# Reading an antibody interface with quinohemoprotein amine dehydrogenase

Let's begin with a tyrosine. It sits in a helical stretch of our target, a protein containing a quinohemoprotein amine dehydrogenase alpha subunit domain, and offers an antibody both an aromatic ring and a backbone to hydrogen-bond with. Every structure and binding outcome here is computed, not measured.

Here is the target: MFDRIDYLRVLPEHGMARLGGDPGPHPKGYQQFEAVAYHNGPDKTPGTADDIELGAVPVQWAIEEHIATLNDDDVRFVGSIDQKGFFTPNIEGPNPERRGNGNNYGDVNVVATYSGQGAERPVQARSRLIVTIPLYVIWQQQEVLPQR

And here is the starting antibody Fv: VH: DVQLQESGPSLVKPSQTLSLTCSVTGDSITSGFLSWIRKFPGNRLEYMGYVLSPDIPGYNPSLKSRISITRDTSKNQYYLDLNSVTTEDTATYYCANIILDYWGQGTLVTVSA VL: DIVLTQSPATLSVTPGNSVSLSCRASQSVSSYLHWYQQKSHESPRLLIKYATILESGIPSRFRGRGRGTRFRLSINSVETEDFGMYFCQQGKIFPLTFGGGTKLEIK

This is the structural model for those sequences.
Amino acid sequence: MFDRIDYLRVLPEHGMARLGGDPGPHPKGYQQFEAVAYHNGPDKTPGTADDIELGAVPVQWAIEEHIATLNDDDVRFVGSIDQKGFFTPNIEGPNPERRGNGNNYGDVNVVATYSGQGAERPVQARSRLIVTIPLYVIWQQQEVLPQR
Amino acid sequence: DVQLQESGPSLVKPSQTLSLTCSVTGDSITSGFLSWIRKFPGNRLEYMGYVLSPDIPGYNPSLKSRISITRDTSKNQYYLDLNSVTTEDTATYYCANIILDYWGQGTLVTVSA
Amino acid sequence: DIVLTQSPATLSVTPGNSVSLSCRASQSVSSYLHWYQQKSHESPRLLIKYATILESGIPSRFRGRGRGTRFRLSINSVETEDFGMYFCQQGKIFPLTFGGGTKLEIK
Repeated sequence: MFDRIDYLRVLPEHGMARLGGDPGPHPKGYQQFEAVAYHNGPDKTPGTADDIELGAVPVQWAIEEHIATLNDDDVRFVGSIDQKGFFTPNIEGPNPERRGNGNNYGDVNVVATYSGQGAERPVQARSRLIVTIPLYVIWQQQEVLPQR
Repeated sequence: DVQLQESGPSLVKPSQTLSLTCSVTGDSITSGFLSWIRKFPGNRLEYMGYVLSPDIPGYNPSLKSRISITRDTSKNQYYLDLNSVTTEDTATYYCANIILDYWGQGTLVTVSA
Repeated sequence: DIVLTQSPATLSVTPGNSVSLSCRASQSVSSYLHWYQQKSHESPRLLIKYATILESGIPSRFRGRGRGTRFRLSINSVETEDFGMYFCQQGKIFPLTFGGGTKLEIK
């Protein structure tokens, strides 16, 4: 149902991925994202009781630096998201292209942009994605990241 | 570059909660991930735990029932709370980034009656 | 927990000579072993990461070797600034653990 799309939510709101893959001993931990569209209802206020969930919608996916951090280059190194919302983290280990041979860990925003039917102008939403080294994800003993 | 600074009381009584703050300044590349480590008398180092941005902690199982690591994003500060301390918790406490390549100067905490 | 055993506990050396420090893990840590130096009244300083990779700013006289369970840190032509404690640390299995240290002191 696409009468009017007022806002999106990107789920999970707090994503996590794990560096990994060859040549290291740990597999990658991936994260799938979904964009869900909403109609504000009569009061036109996001997040109120009269909001209507319209369902998952196709969007353009991107990653960007987290707004609270300056001089970050996490976007260059953590991995990539495809246009179906599937995030693939980078390999784990020291990266000669990163300052000080830094590992590919970091945090980014995952951005969904909708420009289709029911939107007078592009609508965006964000989720926070942590891309960590294998040690910490394995210790938590979870394949699915907690939502906060 | 990142700079880390521990602060808090140097003396804590047994059974109380030890509370420390780590203040992070400079390059923010590592500020979303922080660890706490302590060094006992006799040069034994123990990794205590971490917090990942935004607020996902992980704790050494030896401390899990007593430890809390949190952060305040508005102040770029990280906190260690260790409950029910004994004299065996006397140590120098360090904060460090998650890959342990940047460390604070350390703060000595003595637990004594 | 993975136990890291460092030997010797104390190593006395005349400046200019070369030394080698040992770290043994109770089970394989692959290449996930790191070396730190700590001088009196200072914080630990990372020297070698992932067993063999020299941290930026560390003199080339430091060299790491090993994989699996057996690791060594070598210092060619020890300088007076090198005296202090040396710790190995494994990063493969949580919780992270440290060796008991080797004290490098002047002979």

Numbering runs sequentially along each chain. Our tyrosine is target Y136, held by heavy-chain Y50 and I98. Elsewhere, heavy-chain F33 rests against target Y105 and I130, while light-chain Y32 and Y50 hydrogen-bond to target E92. Each step is compared with the template, the best design so far.

## Light-chain K92Y/F94Y

Light-chain K92Y/F94Y is flagged for a possible gain in predicted affinity. In CDR-L3, K92 only grazes target L135, whereas the new tyrosine lies against target P25 and H26. Aromatic rings stack well with proline and histidine, which may explain the gain. Position 94 brushes target L135 before and after, though we cannot separate the replacements. Both enter the template.

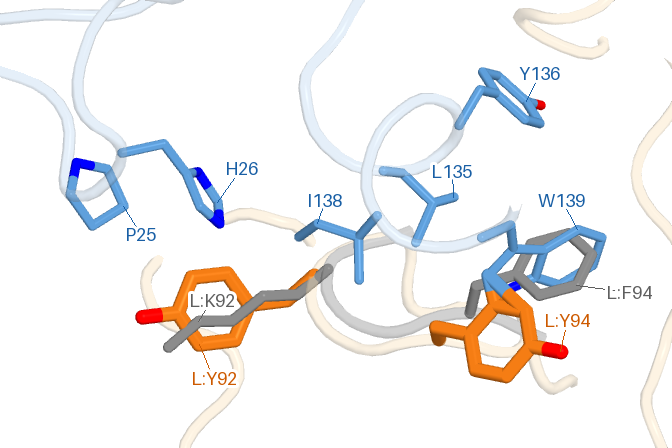
Light-chain K92Y/F94Y near target P25, H26, L135 and Y136, with old side chains gray, new ones orange and target residues blue. Throughout, dashed lines are the polar contacts of just the one model drawn; the text counts only contacts that most of the models share.

## Heavy-chain F33T and light-chain P95V

In our computational screen, heavy-chain F33T with light-chain P95V is predicted to weaken binding. F33, in CDR-H1, covers target Y105, G106, D107 and I130; the smaller threonine holds none of them. The antibody repositions and loses its salt bridges to target R99. The missing ring is a likely cause, although P95V, away from the target, could reshape CDR-L3.

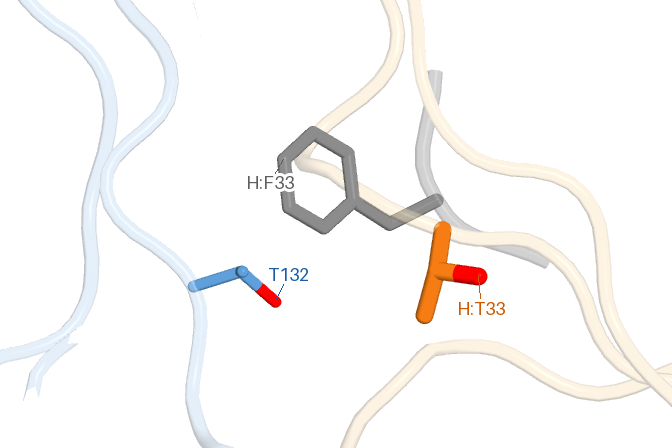
Heavy-chain F33T near target T132, with the old binder laid onto the new pose.

## Heavy-chain I99G and light-chain Y94H

The model says heavy-chain I99G with light-chain Y94H greatly weakens the interface. I99, in CDR-H3, leans on target Y105. Glycine gives that up, and heavy-chain F33 loses the same tyrosine. Light-chain H94 finds target I138, but that apparently cannot make up for uncovering Y105.

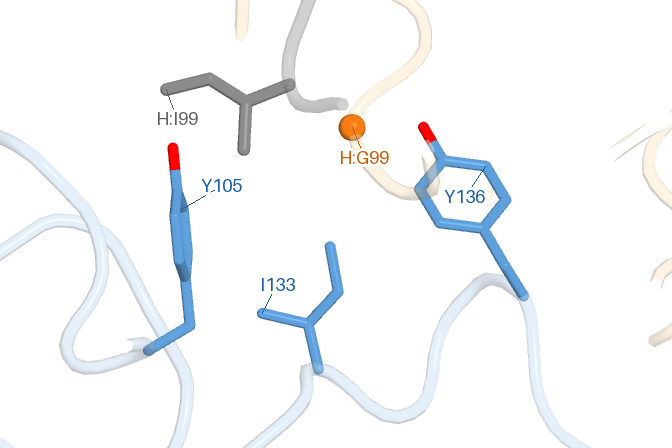
Heavy-chain I99G with target Y105, I133 and Y136.

## Light-chain I53G/E55R

With light-chain I53G/E55R, the antibody is expected to bind far less avidly. In the template's CDR-L2, I53 rests on target P94 and E55 skims target G100. The variant cannot be placed reliably, so we have no new contacts to read. Losing a hydrophobic side chain could matter, as could reversing a charge.

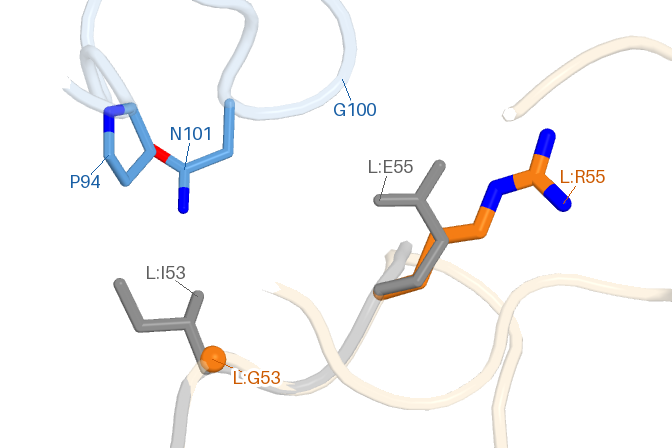
Light-chain I53G/E55R near target P94, G100 and N101, with the variant laid onto the earlier design's pose.

## Heavy-chain L52G/N97W

Predicted binding with heavy-chain L52G/N97W worsens sharply. L52, in CDR-H2, sits against target I130 and T132, and N97, in CDR-H3, just reaches target Y105. Again, no dependable placement emerges. Glycine may leave a hole, while tryptophan may crowd its neighbours.

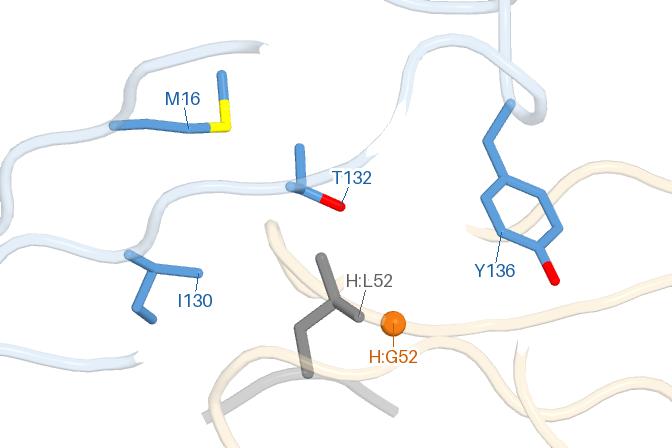
Heavy-chain L52G with target M16, I130, T132 and Y136.

## Heavy-chain L52Y and light-chain Y92L

Heavy-chain L52Y with light-chain Y92L is flagged for a possible loss of predicted affinity. The tyrosine at 52 keeps target I130 and trades T132 for M16. The leucine at 92 keeps target H26 but lets go of P25. The antibody also moves, breaking the salt bridges to target R99. Perhaps a ring suits the proline-histidine patch better than it suits the strand surface.

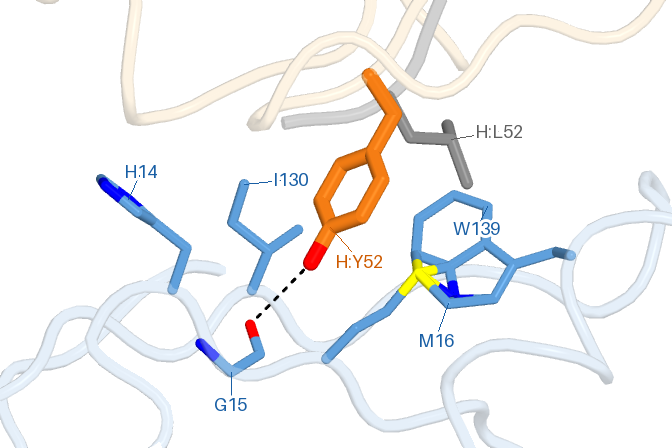
Heavy-chain L52Y near target H14, M16 and I130, with the old binder laid onto the new pose.

## Heavy-chain D27G/Y50W

Our screen predicts weaker binding for heavy-chain D27G/Y50W. Glycine removes D27's salt bridge from CDR-H1 to target R99. In CDR-H2, tryptophan still meets target Y136 but lacks Y50's hydroxyl, and the hydrogen bond to that residue's backbone disappears. The antibody settles differently, and either polar loss could be responsible.

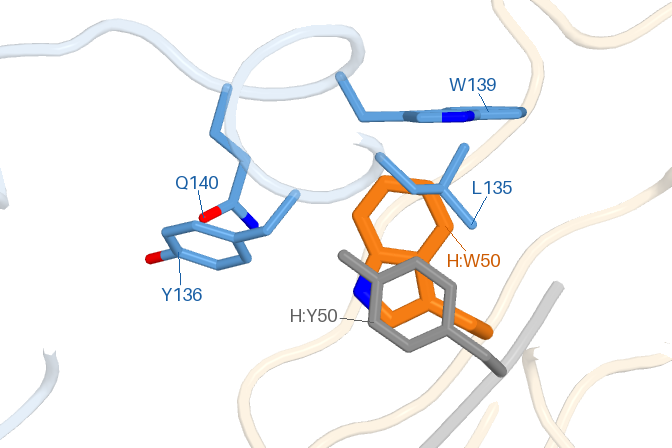
Heavy-chain Y50W with target L135, Y136, W139 and Q140.

## Heavy-chain L52R and light-chain G91P

The model says heavy-chain L52R with light-chain G91P severely weakens the interface. No convincing complex is found. Arginine would bring a charge to where leucine meets target I130 and T132. Proline would stiffen CDR-L3 where glycine brushes target L135. Both are plausible culprits.

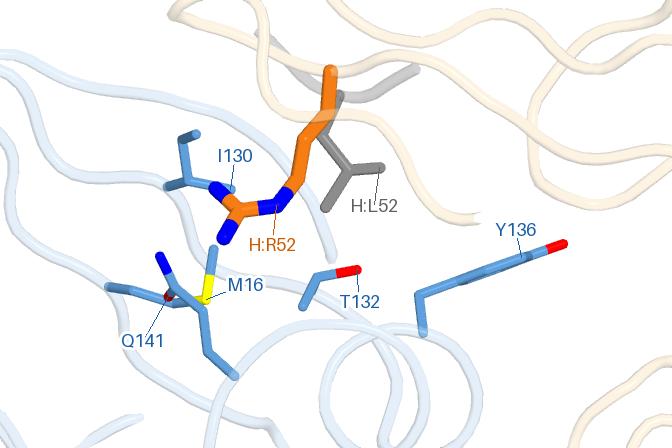
Heavy-chain L52R near target M16, I130 and T132, with the variant laid onto the earlier design's pose.

## Heavy-chain D55E/I99E

With heavy-chain D55E/I99E, the antibody is predicted to bind more avidly. Position 55, in CDR-H2, has no lasting target contact either way. E99 keeps isoleucine's contact with target Y105 and adds a hydrogen bond to the backbone of target N103. Unlike glycine, glutamate can lay a carbon stem against the ring, and its polar tip reaches beyond. That may outweigh the contacts lost at target D107 and I130. We carry both replacements forward.

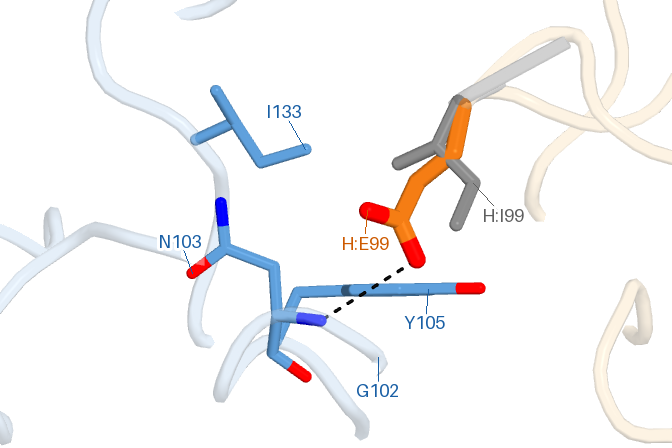
Heavy-chain I99E with target G102, N103, Y105 and I133.

## Heavy-chain I98L and light-chain K49Y

Computed binding with heavy-chain I98L and light-chain K49Y worsens greatly. L98 preserves isoleucine's contacts with target Y105 and Y136. The clearer change is at framework position 49, where lysine hydrogen-bonds to the backbone of target G100 and N101, while tyrosine merely lies against P94 and N101. We infer that this loop prefers lysine's flexible donor, though I98L may contribute.

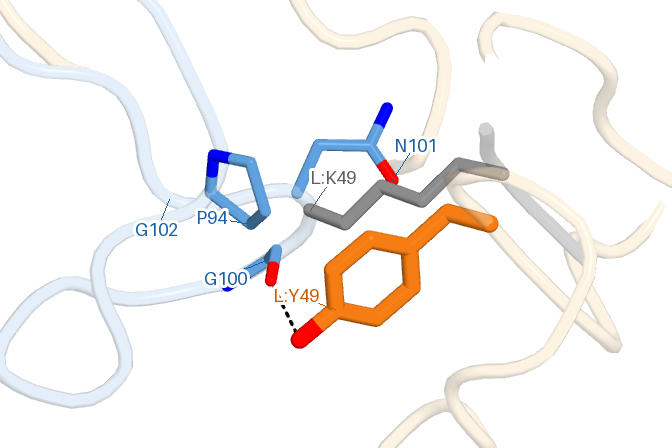
Light-chain K49Y with target P94, G100, N101 and G102.

## Heavy-chain P54L/I98R

Heavy-chain P54L/I98R is flagged for a possible large loss of predicted affinity. In CDR-H2, leucine keeps proline's contact with target H14 but drops I130. In CDR-H3, R98 retains target Y105 yet loses both the packing and the backbone hydrogen bond at Y136. A long, charged side chain probably fits poorly between these tyrosines.

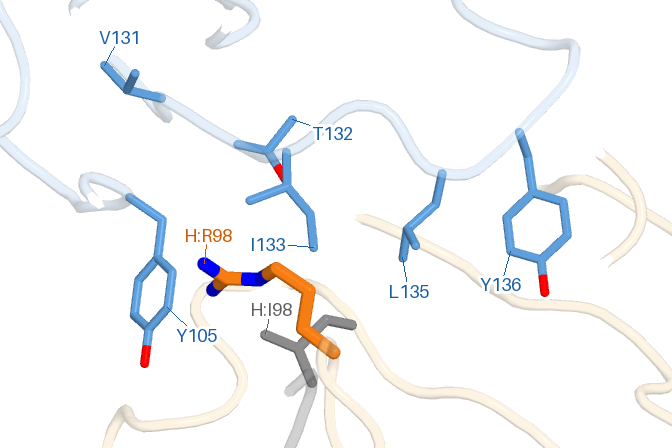
Heavy-chain I98R among target Y105, I133, L135 and Y136.

## Heavy-chain L52M and light-chain I93V

In our screen, heavy-chain L52M with light-chain I93V is predicted to leave binding about the same. L52 now only skims target M16 and T132, and methionine settles against I130 and T132. Position 93 grazes target L135 either way. Compared with glycine, tyrosine and arginine, methionine suggests that a medium-sized hydrophobic residue suits 52. The template stays.

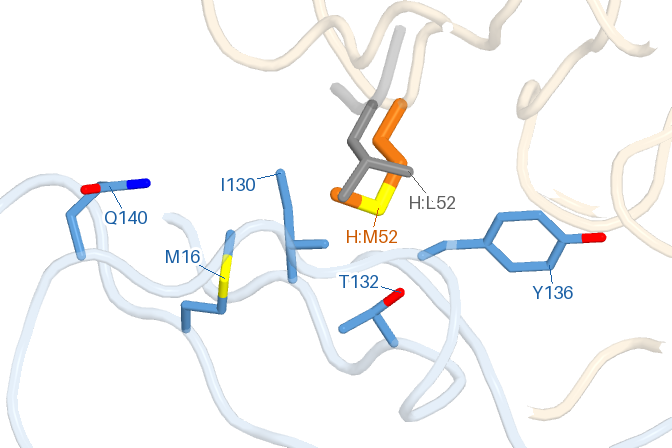
Heavy-chain L52M near target M16, I130 and T132.

## Heavy-chain D101E and light-chain L96Q

The model says heavy-chain D101E with light-chain L96Q strengthens the interface. L96, in CDR-L3, touches target L135 and Y136. Glutamine keeps L135 and hydrogen-bonds to Y136, as heavy-chain Y47 now does too. E101, in CDR-H3, just reaches target G100 and Y105, where aspartate made no lasting contact. Heavy-chain E99 loses its bond to the target N103 backbone, but better polar pairing around Y136 may compensate. Both replacements join the template.

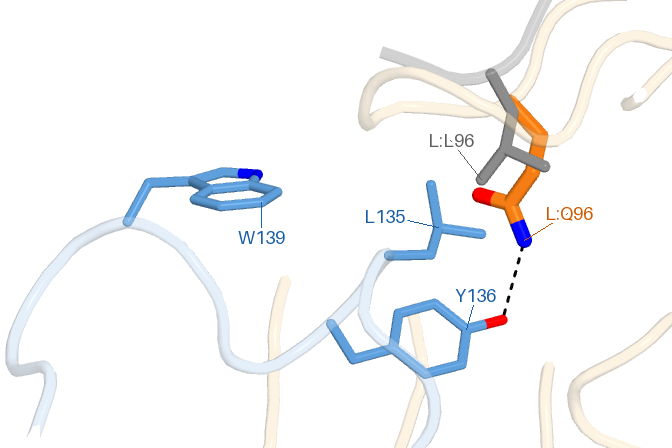
Light-chain L96Q with target L135, Y136 and W139.

## Heavy-chain S28N and light-chain I93D

With heavy-chain S28N and light-chain I93D, the antibody is expected to bind much as before. S28, in CDR-H1, hydrogen-bonds to target D72 and the L70 backbone; asparagine exchanges these for contact with target R99. Position 93 still only brushes target L135, even when charged. We keep the template.

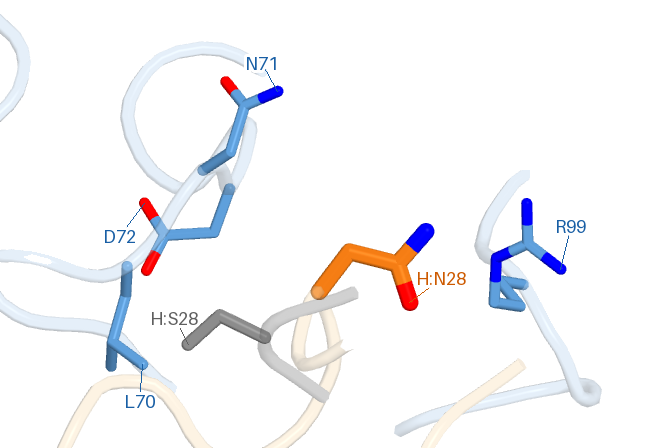
Heavy-chain S28N with target L70, N71, D72 and R99.

## Heavy-chain S28M and light-chain G91H

Predicted binding with heavy-chain S28M and light-chain G91H holds. Methionine stays against target L70 without serine's hydrogen bonds, so those bonds again look dispensable. H91, like glycine, makes only glancing contact with target L135, which suggests there is room for a side chain here. Neither is adopted.

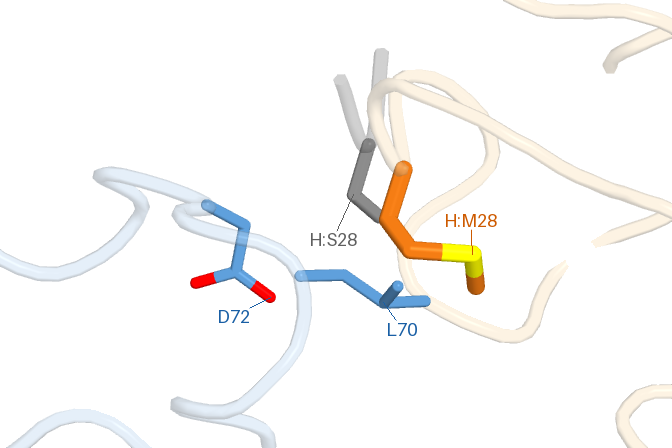
Heavy-chain S28M with target L70 and D72.

## Light-chain Y50E/I93V

Light-chain Y50E/I93V is flagged for a possible loss of predicted affinity. Y50, in CDR-L2, hydrogen-bonds to target E92 and N103. Glutamate keeps the contact with target P94 but loses those bonds and puts a negative charge beside E92. Since I93V appeared in a neutral pair and still only grazes target L135, Y50E is the likelier cause.

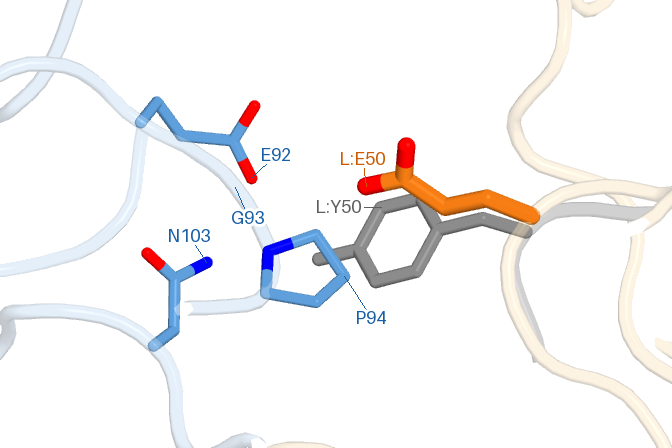
Light-chain Y50E with target E92, G93, P94 and N103.

## Heavy-chain I29L and light-chain Y94R

Our screen predicts weaker binding for heavy-chain I29L with light-chain Y94R. I29, in CDR-H1, touches target R99 and hydrogen-bonds through its backbone to target Y105. Leucine does neither, perhaps because its different branching moves the loop. R94 gains a hydrogen bond to the backbone of target L135 but gives up the contact Y94 now has with Y136. Either loss could matter.

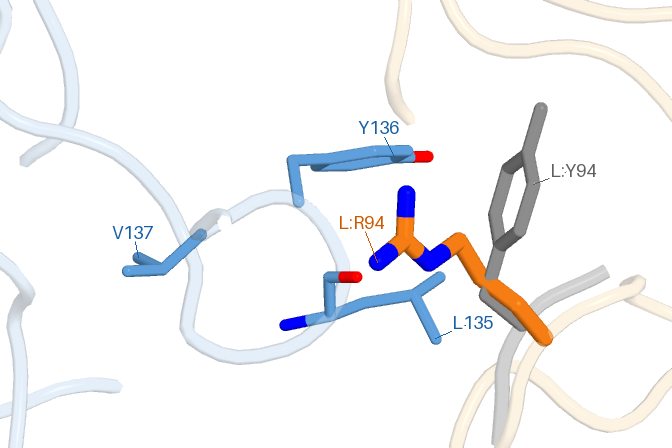
Light-chain Y94R with target L135, Y136 and V137.

## The resulting design

The best design carries heavy-chain D55E/I99E/D101E and light-chain K92Y/F94Y/L96Q. It is predicted to bind far better than the start, with a confidently modelled interface.

Here is its sequence: VH: DVQLQESGPSLVKPSQTLSLTCSVTGDSITSGFLSWIRKFPGNRLEYMGYVLSPEIPGYNPSLKSRISITRDTSKNQYYLDLNSVTTEDTATYYCANIELEYWGQGTLVTVSA VL: DIVLTQSPATLSVTPGNSVSLSCRASQSVSSYLHWYQQKSHESPRLLIKYATILESGIPSRFRGRGRGTRFRLSINSVETEDFGMYFCQQGYIYPQTFGGGTKLEIK

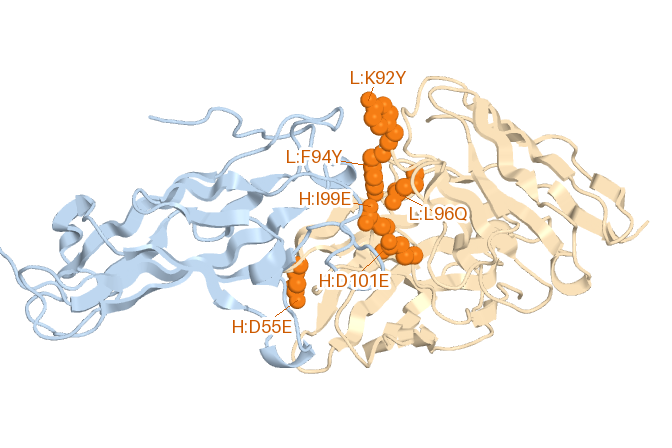
The whole final complex, with the target pale blue, the binder pale orange and side chains that differ from the start as orange spheres.

## What this target wants

Our replacements come in pairs, so single-position preferences remain inferences. Above all, the predictions favor surrounding two target tyrosines. Y136 takes hydrophobic contact from heavy-chain I98 and light-chain Y94, with hydrogen bonds from heavy-chain Y47 and Y50 and light-chain Q96. Y105 takes the ring of heavy-chain F33 and the stem of heavy-chain E99, which also reaches target N103.

Around them, the predictions favor leucine or methionine at heavy-chain 52 for target I130, an acid at heavy-chain 27 beside target R99, and isoleucine kept at heavy-chain 29. On the light chain, they favor an aromatic at 92 for target P25 and H26, tyrosine at 50 for target E92, isoleucine at 53 for target P94, and lysine at 49 for the target backbone at G100 and N101. Heavy-chain 28 and light-chain 93 appear forgiving.

They disfavor shrinking well-packed side chains to glycine, placing arginine at heavy-chain 52 or 98, swapping light-chain Y50 for an acid, and trading the hydrogen bonds of heavy-chain Y50 or light-chain K49 for bulk.